# Fitting a nanobody to a Bacillaceae thioredoxin family protein

The surface this nanobody covers is largely helical, with exposed nonpolar side chains set among polar and charged ones. It belongs to the target, a thioredoxin family protein from Bacillaceae.

The target sequence: MMEWKLEQWREEVEKAESVFLYLYTPLCGTCMVASKMLTIITAMKPELKFGKMDMNYAKDLARQYQIESVPCLLVINNKEVKEKVYRFESVPHLLTICQSHTSL

The starting nanobody: QVQLVESGGGLVQAGGSLRLSCAASGFKLDDSLVAWFRRAPGKEREFVAYIISEMGITEYTDSVKGRFTISRDHAKNTVSLQMNSLRPEDTAVYYCAKIEQGQGGPETYWGQGTRVTVSA

Predicted starting complex, target first:
């Protein structure tokens, strides 16, 4: 997953139908496992628009989307928040979520 | 040079067992995310199992849970997939893969694959 700055995030939301943003912090233990799960998904589905962002540099975004904790997968479809995922239960579960919000 | 070689595939009757092995060279399994995938004829590649060695965490896709076991041998630098109670729908080419989190996105290194055929 590519590290996104706020301006890049805005560009991707404007041009893509579905965008997935992984929010994390560097010293978050549960974020390590979540990151590995999402890495598997990006390897399976390289066409999906995934980015990651350190929430310490995304406080305005966190307030805008009412992000409660990390790890969080923010799912945007047609410029609207469709889902905020805080529980990273399994790779199949996450894949189902990602596929349900794409036209592919 | 990163290299992955799968072995242990073959023809087996339903209800039988096979053990697949993935030998890694050019990297240590302890430092990497390694997973098993499979591709059935005419279908897309699907996730089967992974192991996070430093955390002792394993996960399986639902259709193989309870039948397949992923394991690792640090000394041999290998990952294995024990497949029990095999069904015809498990017929596929099985791949191990090294998946890296690069700054520019994921980099995936695939093995050549090993064929598993499960006959009724």

Numbering runs sequentially along each chain and follows no antibody scheme. The binder uses its three CDR loops and its framework, where F37 and F47 lie against target I40 and M44. Each round mutates the incumbent, the best design so far. Every structure and effect described here is a computer prediction, not a measurement.

## Round 1: I57Y

Binder I57, in CDR2, rests on target V33. If the incumbent acquires I57Y, which way does binding move? Probably nowhere: the prediction stays flat.

Tyrosine also rests on V33, and binder Q101 gains a hydrogen bond to the backbone of target M1. The ring seems to do no more than isoleucine, and the starting design stays.

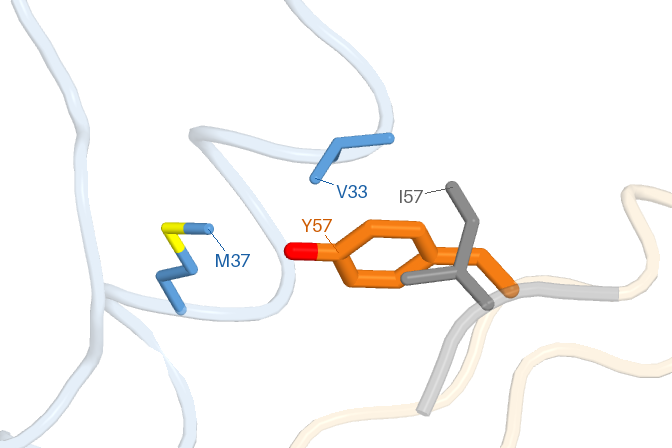
I57Y beside target V33 and M37, with the old side chain gray, the new one orange and target residues blue. Only one of the repeated predictions is pictured each time, with dashes for its possible hydrogen bonds; a bond that most other predictions lack is treated as absent in the text.

## Round 2: M55V

Binder M55, in CDR2, touches target M32 and V33. Does M55V tighten or loosen binding? Seemingly neither, as modelled.

Valine reaches only M32. Binder I52 picks up V33, perhaps compensating, while binder E54 loses its salt bridge to target K36. The mutation is dropped.

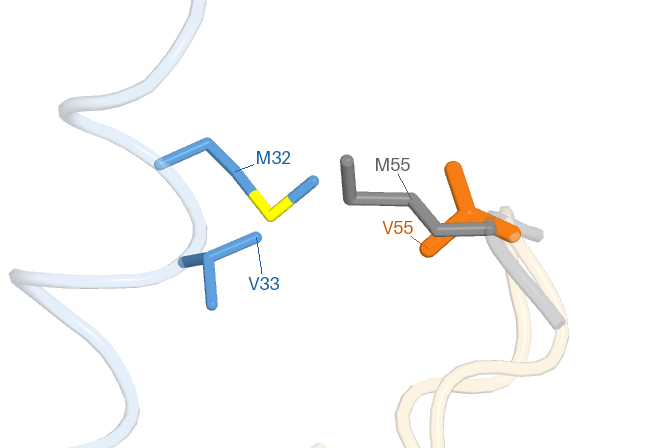
M55V with target M32 and V33.

## Round 3: Q103K

Binder Q103, in CDR3, only grazes target E3. What's the likely effect of Q103K? No real change in predicted binding.

Lysine could in principle pair with that glutamate, but it forms no lasting contact with the target. Glutamine stays.

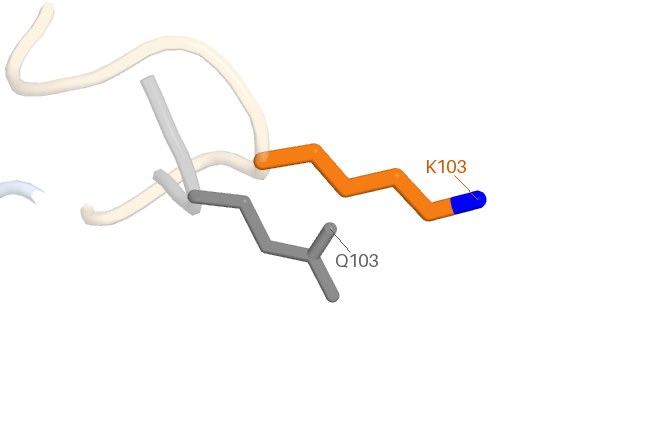
Q103K, with no target residue near enough to draw.

## Round 4: Q103M

Does Q103M, replacing the same glutamine at the fringe of target E3, raise, lower or preserve binding? It is predicted to preserve it.

Methionine merely brushes target M2, and binder L33 loses contact with target I40. Position 103 appears too peripheral to matter much, and the incumbent stands.

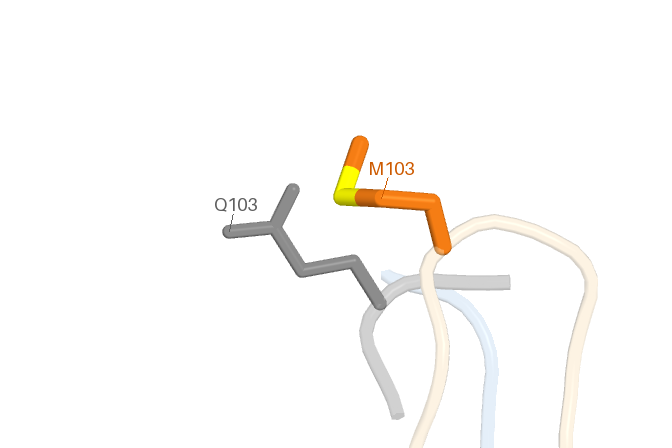
Q103M, with no target residue in drawing range.

## Round 5: Y50E

Binder Y50, in CDR2, lies against target I40 and V91. Where would Y50E send binding? Downward, the prediction says.

The complex can no longer be modelled with confidence, so there are no new contacts to read. Plausibly, a charged carboxylate is a poor substitute for a ring on a nonpolar patch. Tyrosine stays.

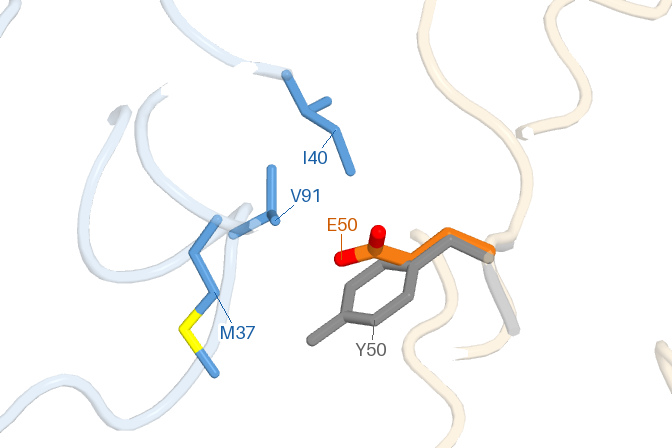
Y50E with target M37, I40 and V91.

## Round 6: Q101D

Binder Q101, in CDR3, hydrogen-bonds to the backbone and side chain of target S35, and to target T39, which it also leans on. With Q101D, is binding tightened or loosened? Tightened, by the look of the prediction, and this becomes the incumbent.

Aspartate gives up those hydrogen bonds but stays against T39, bonds to the backbone of target M1 and forms a salt bridge with target K52. The new charge pair likely helps outweigh the losses, which include the bridge from binder E54 to target K36.

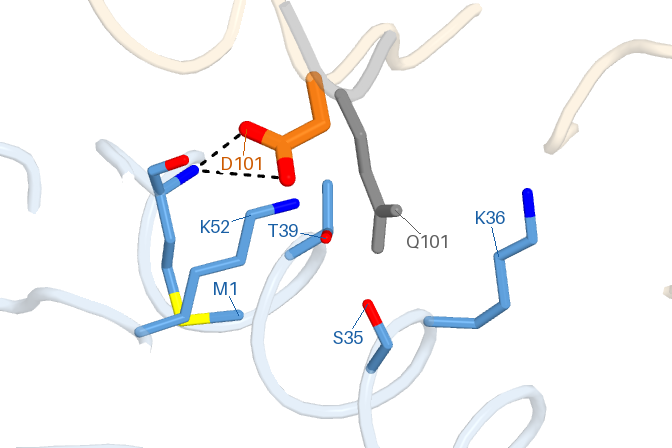
Q101D among target M1, S35, K36, T39 and K52.

## Round 7: I57Y

In the new incumbent, binder I57 only skims target V33. What is I57Y likely to do here? Computed binding hardly changes.

Tyrosine settles against target V33 and M37, so added contact evidently need not bring a benefit. Isoleucine stays.

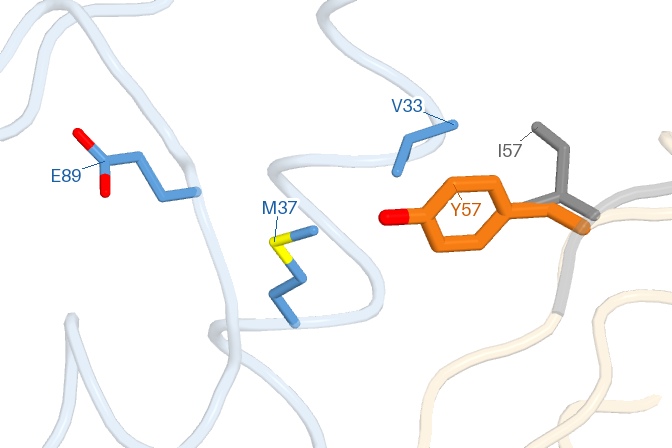
I57Y with target V33, M37 and E89.

## Round 8: P106V

Binder P106, in CDR3, now sits against target T42. Does P106V raise, lower or preserve binding? It raises predicted binding greatly, and joins Q101D in the incumbent.

Valine touches target M1, T39 and T42, and binder T108 gains contact with target A43. A compact, branched nonpolar side chain seems to fill this spot well, and removing proline's backbone constraint may also help the loop settle.

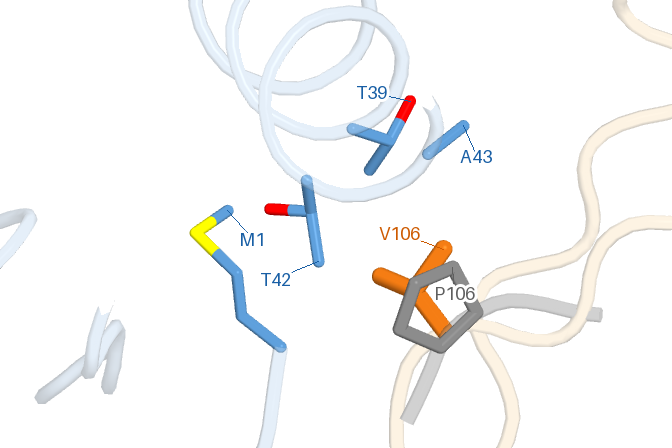
P106V with target M1, T39, T42 and A43.

## Round 9: M55I

Binder M55 now makes only glancing contact with target M32. If the incumbent takes on M55I, where does binding go? It is expected to stay level.

Isoleucine sits more fully on M32, but is not kept. With valine also neutral earlier, this position seems tolerant of different nonpolar shapes.

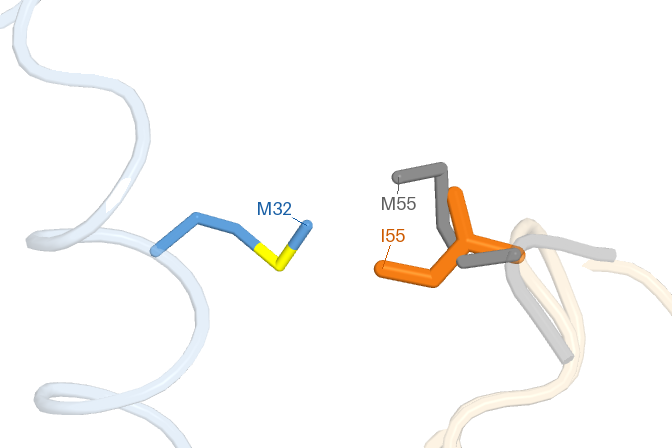
M55I beside target M32.

## Round 10: V106F

Binder V106 nestles among target M1, T39 and T42. Does V106F tighten or loosen binding? It loosens it sharply in the prediction, so valine stays.

Phenylalanine touches target T42 and A43 but leaves M1 and T39. Binder D101 also slips off T39, and binder Y50 off target M37. The ring is probably too bulky, disturbing the fit beyond its own site.

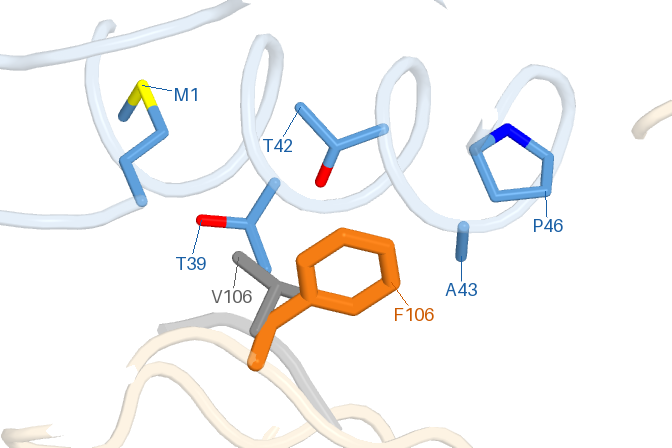
V106F with target M1, T39, T42, A43 and P46.

## Round 11: Y50D

In the incumbent, binder Y50 spans target M37, I40 and V91. What's the likely effect of Y50D? A loss in predicted binding, and the mutation is discarded.

Aspartate keeps only I40. Binder E59 stops resting on target S90 and V91, and binder D101 on target T39. Gains elsewhere, including a restored bridge from binder E54 to target K36, do not compensate. As with glutamate, an acid seems ill suited to this nonpolar patch.

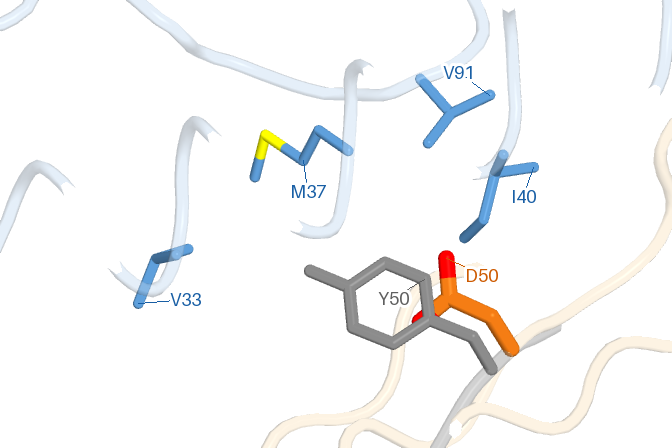
Y50D with target V33, M37, I40 and V91.

## Round 12: V106K

Does V106K, replacing the binder valine that meets target M1, T39 and T42, raise, lower or preserve binding? It is predicted to lower it.

Lysine finds no stable partner, and target T39 loses binder D101 while gaining binder L33. A long, charged chain apparently cannot reproduce the snug fit of valine, which stays.

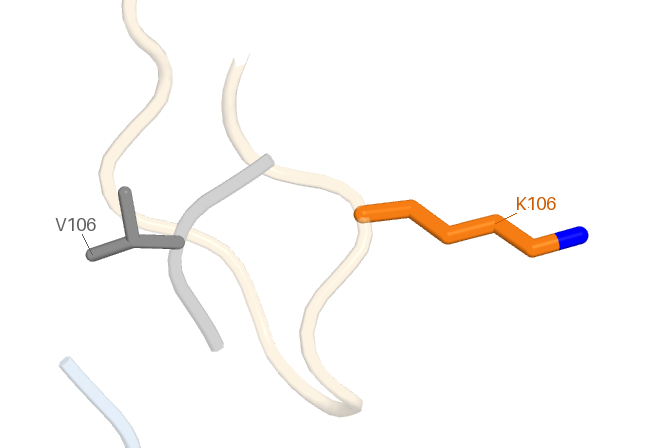
V106K, with the old binder laid onto the new pose and no target residue near enough to draw.

## Round 13: G105M

Binder G105, in CDR3, lightly brushes target M1 and M2. Which way would binding move with G105M? Downward, as computed, so glycine stays.

Methionine only grazes M1. Binder G104 gains a backbone-to-backbone hydrogen bond with target M2, but binder V106 loses target M1. Adding a side chain may reshape a loop that relies on glycine's small size or flexibility.

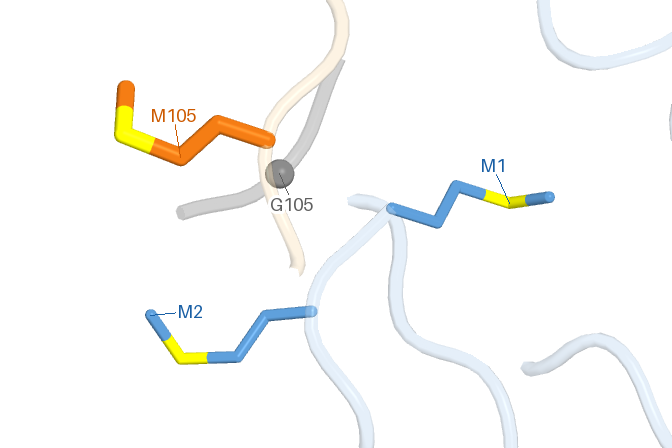
G105M with target M1 and M2.

## Round 14: Y50W

Y50W puts a larger aromatic where the binder's tyrosine covers target M37, I40 and V91. Is binding tightened or loosened? Loosened, according to the prediction.

Tryptophan holds only I40. Binder D101 comes away from target T39 and binder V106 from target M1, though binder L33 gains T39. Together with the two acids, this suggests the site depends on tyrosine's particular size and shape. The incumbent stands.

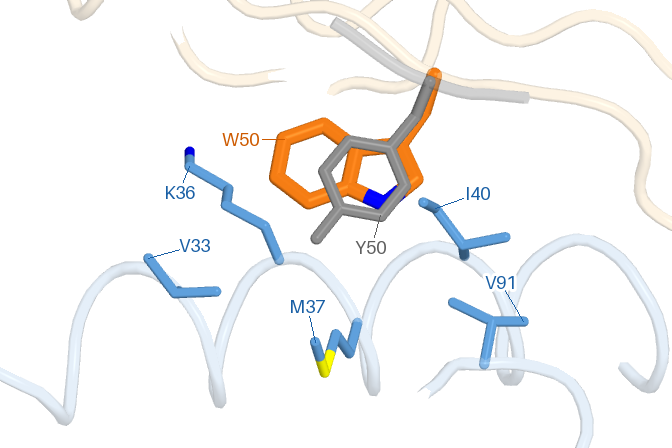
Y50W with target V33, K36, M37, I40 and V91.

## Round 15: S53T

Binder S53, in CDR2, has no consistent contact with the target. What is S53T likely to bring? A gain in predicted binding, and it enters the incumbent.

Threonine has no consistent contact either, so the contacts don't explain the result. Its extra methyl group might steady the loop, but that is conjecture.

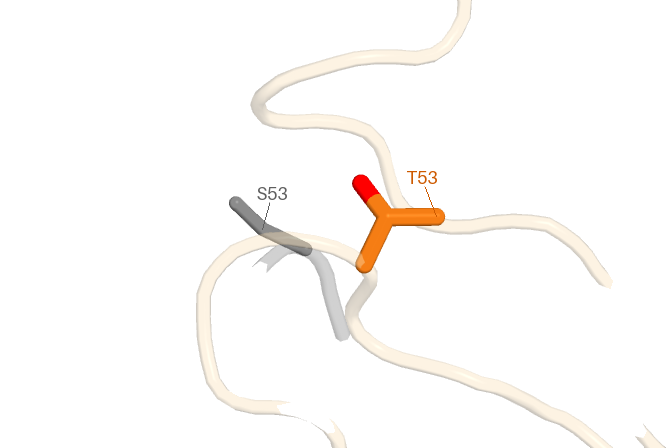
S53T, with no target residue close enough to show.

## Round 16: G105Y

Binder G105 still just skims target M1 and M2. Does G105Y raise, lower or preserve binding? It lowers modelled binding and is not kept.

Tyrosine scarcely reaches M1. Like methionine, it adds bulk without a firm contact, again suggesting that the loop is better served by glycine.

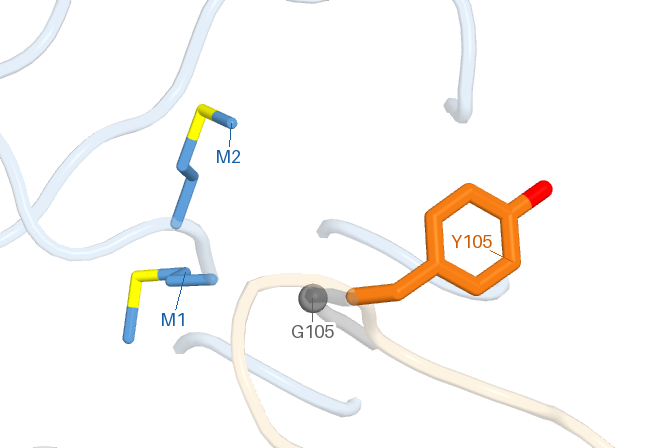
G105Y with target M1 and M2.

## What this target wants from a binder

The best design is S53T/Q101D/P106V. It is predicted to bind far better than the start, with a confidently modelled interface.

Its sequence: QVQLVESGGGLVQAGGSLRLSCAASGFKLDDSLVAWFRRAPGKEREFVAYIITEMGITEYTDSVKGRFTISRDHAKNTVSLQMNSLRPEDTAVYYCAKIEDGQGGVETYWGQGTRVTVSA

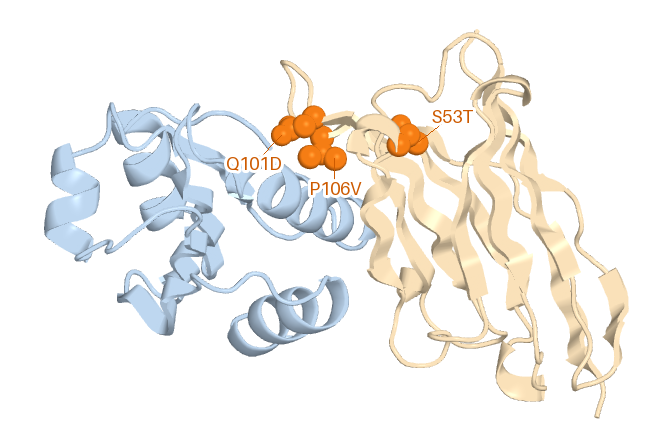
The whole final complex, target pale blue and binder pale orange, with the side chains of S53T/Q101D/P106V as orange spheres.

The predictions favor a nonpolar core around target I40, supplied by binder L33, F37, F47, Y50 and I99. Of these, only position 50 is varied, and it prefers tyrosine, which also reaches target M37 and V91. Around the core, binder E44 pairs with target K45 and binder E59 bonds to the backbone of target V91, though neither is tested by mutation.

In CDR3, the predictions favor aspartate at 101, facing target K52, and compact, nonpolar valine at 106, against target M1, T39 and T42. They also favor glycine at 105 and, for unclear reasons, threonine at CDR2 position 53.

They disfavor acids or tryptophan at binder position 50, a bulky ring or long charged chain at 106, and large side chains at 105. The substitutions tried at 55, 57 and 103 make little predicted difference, even when they add contact.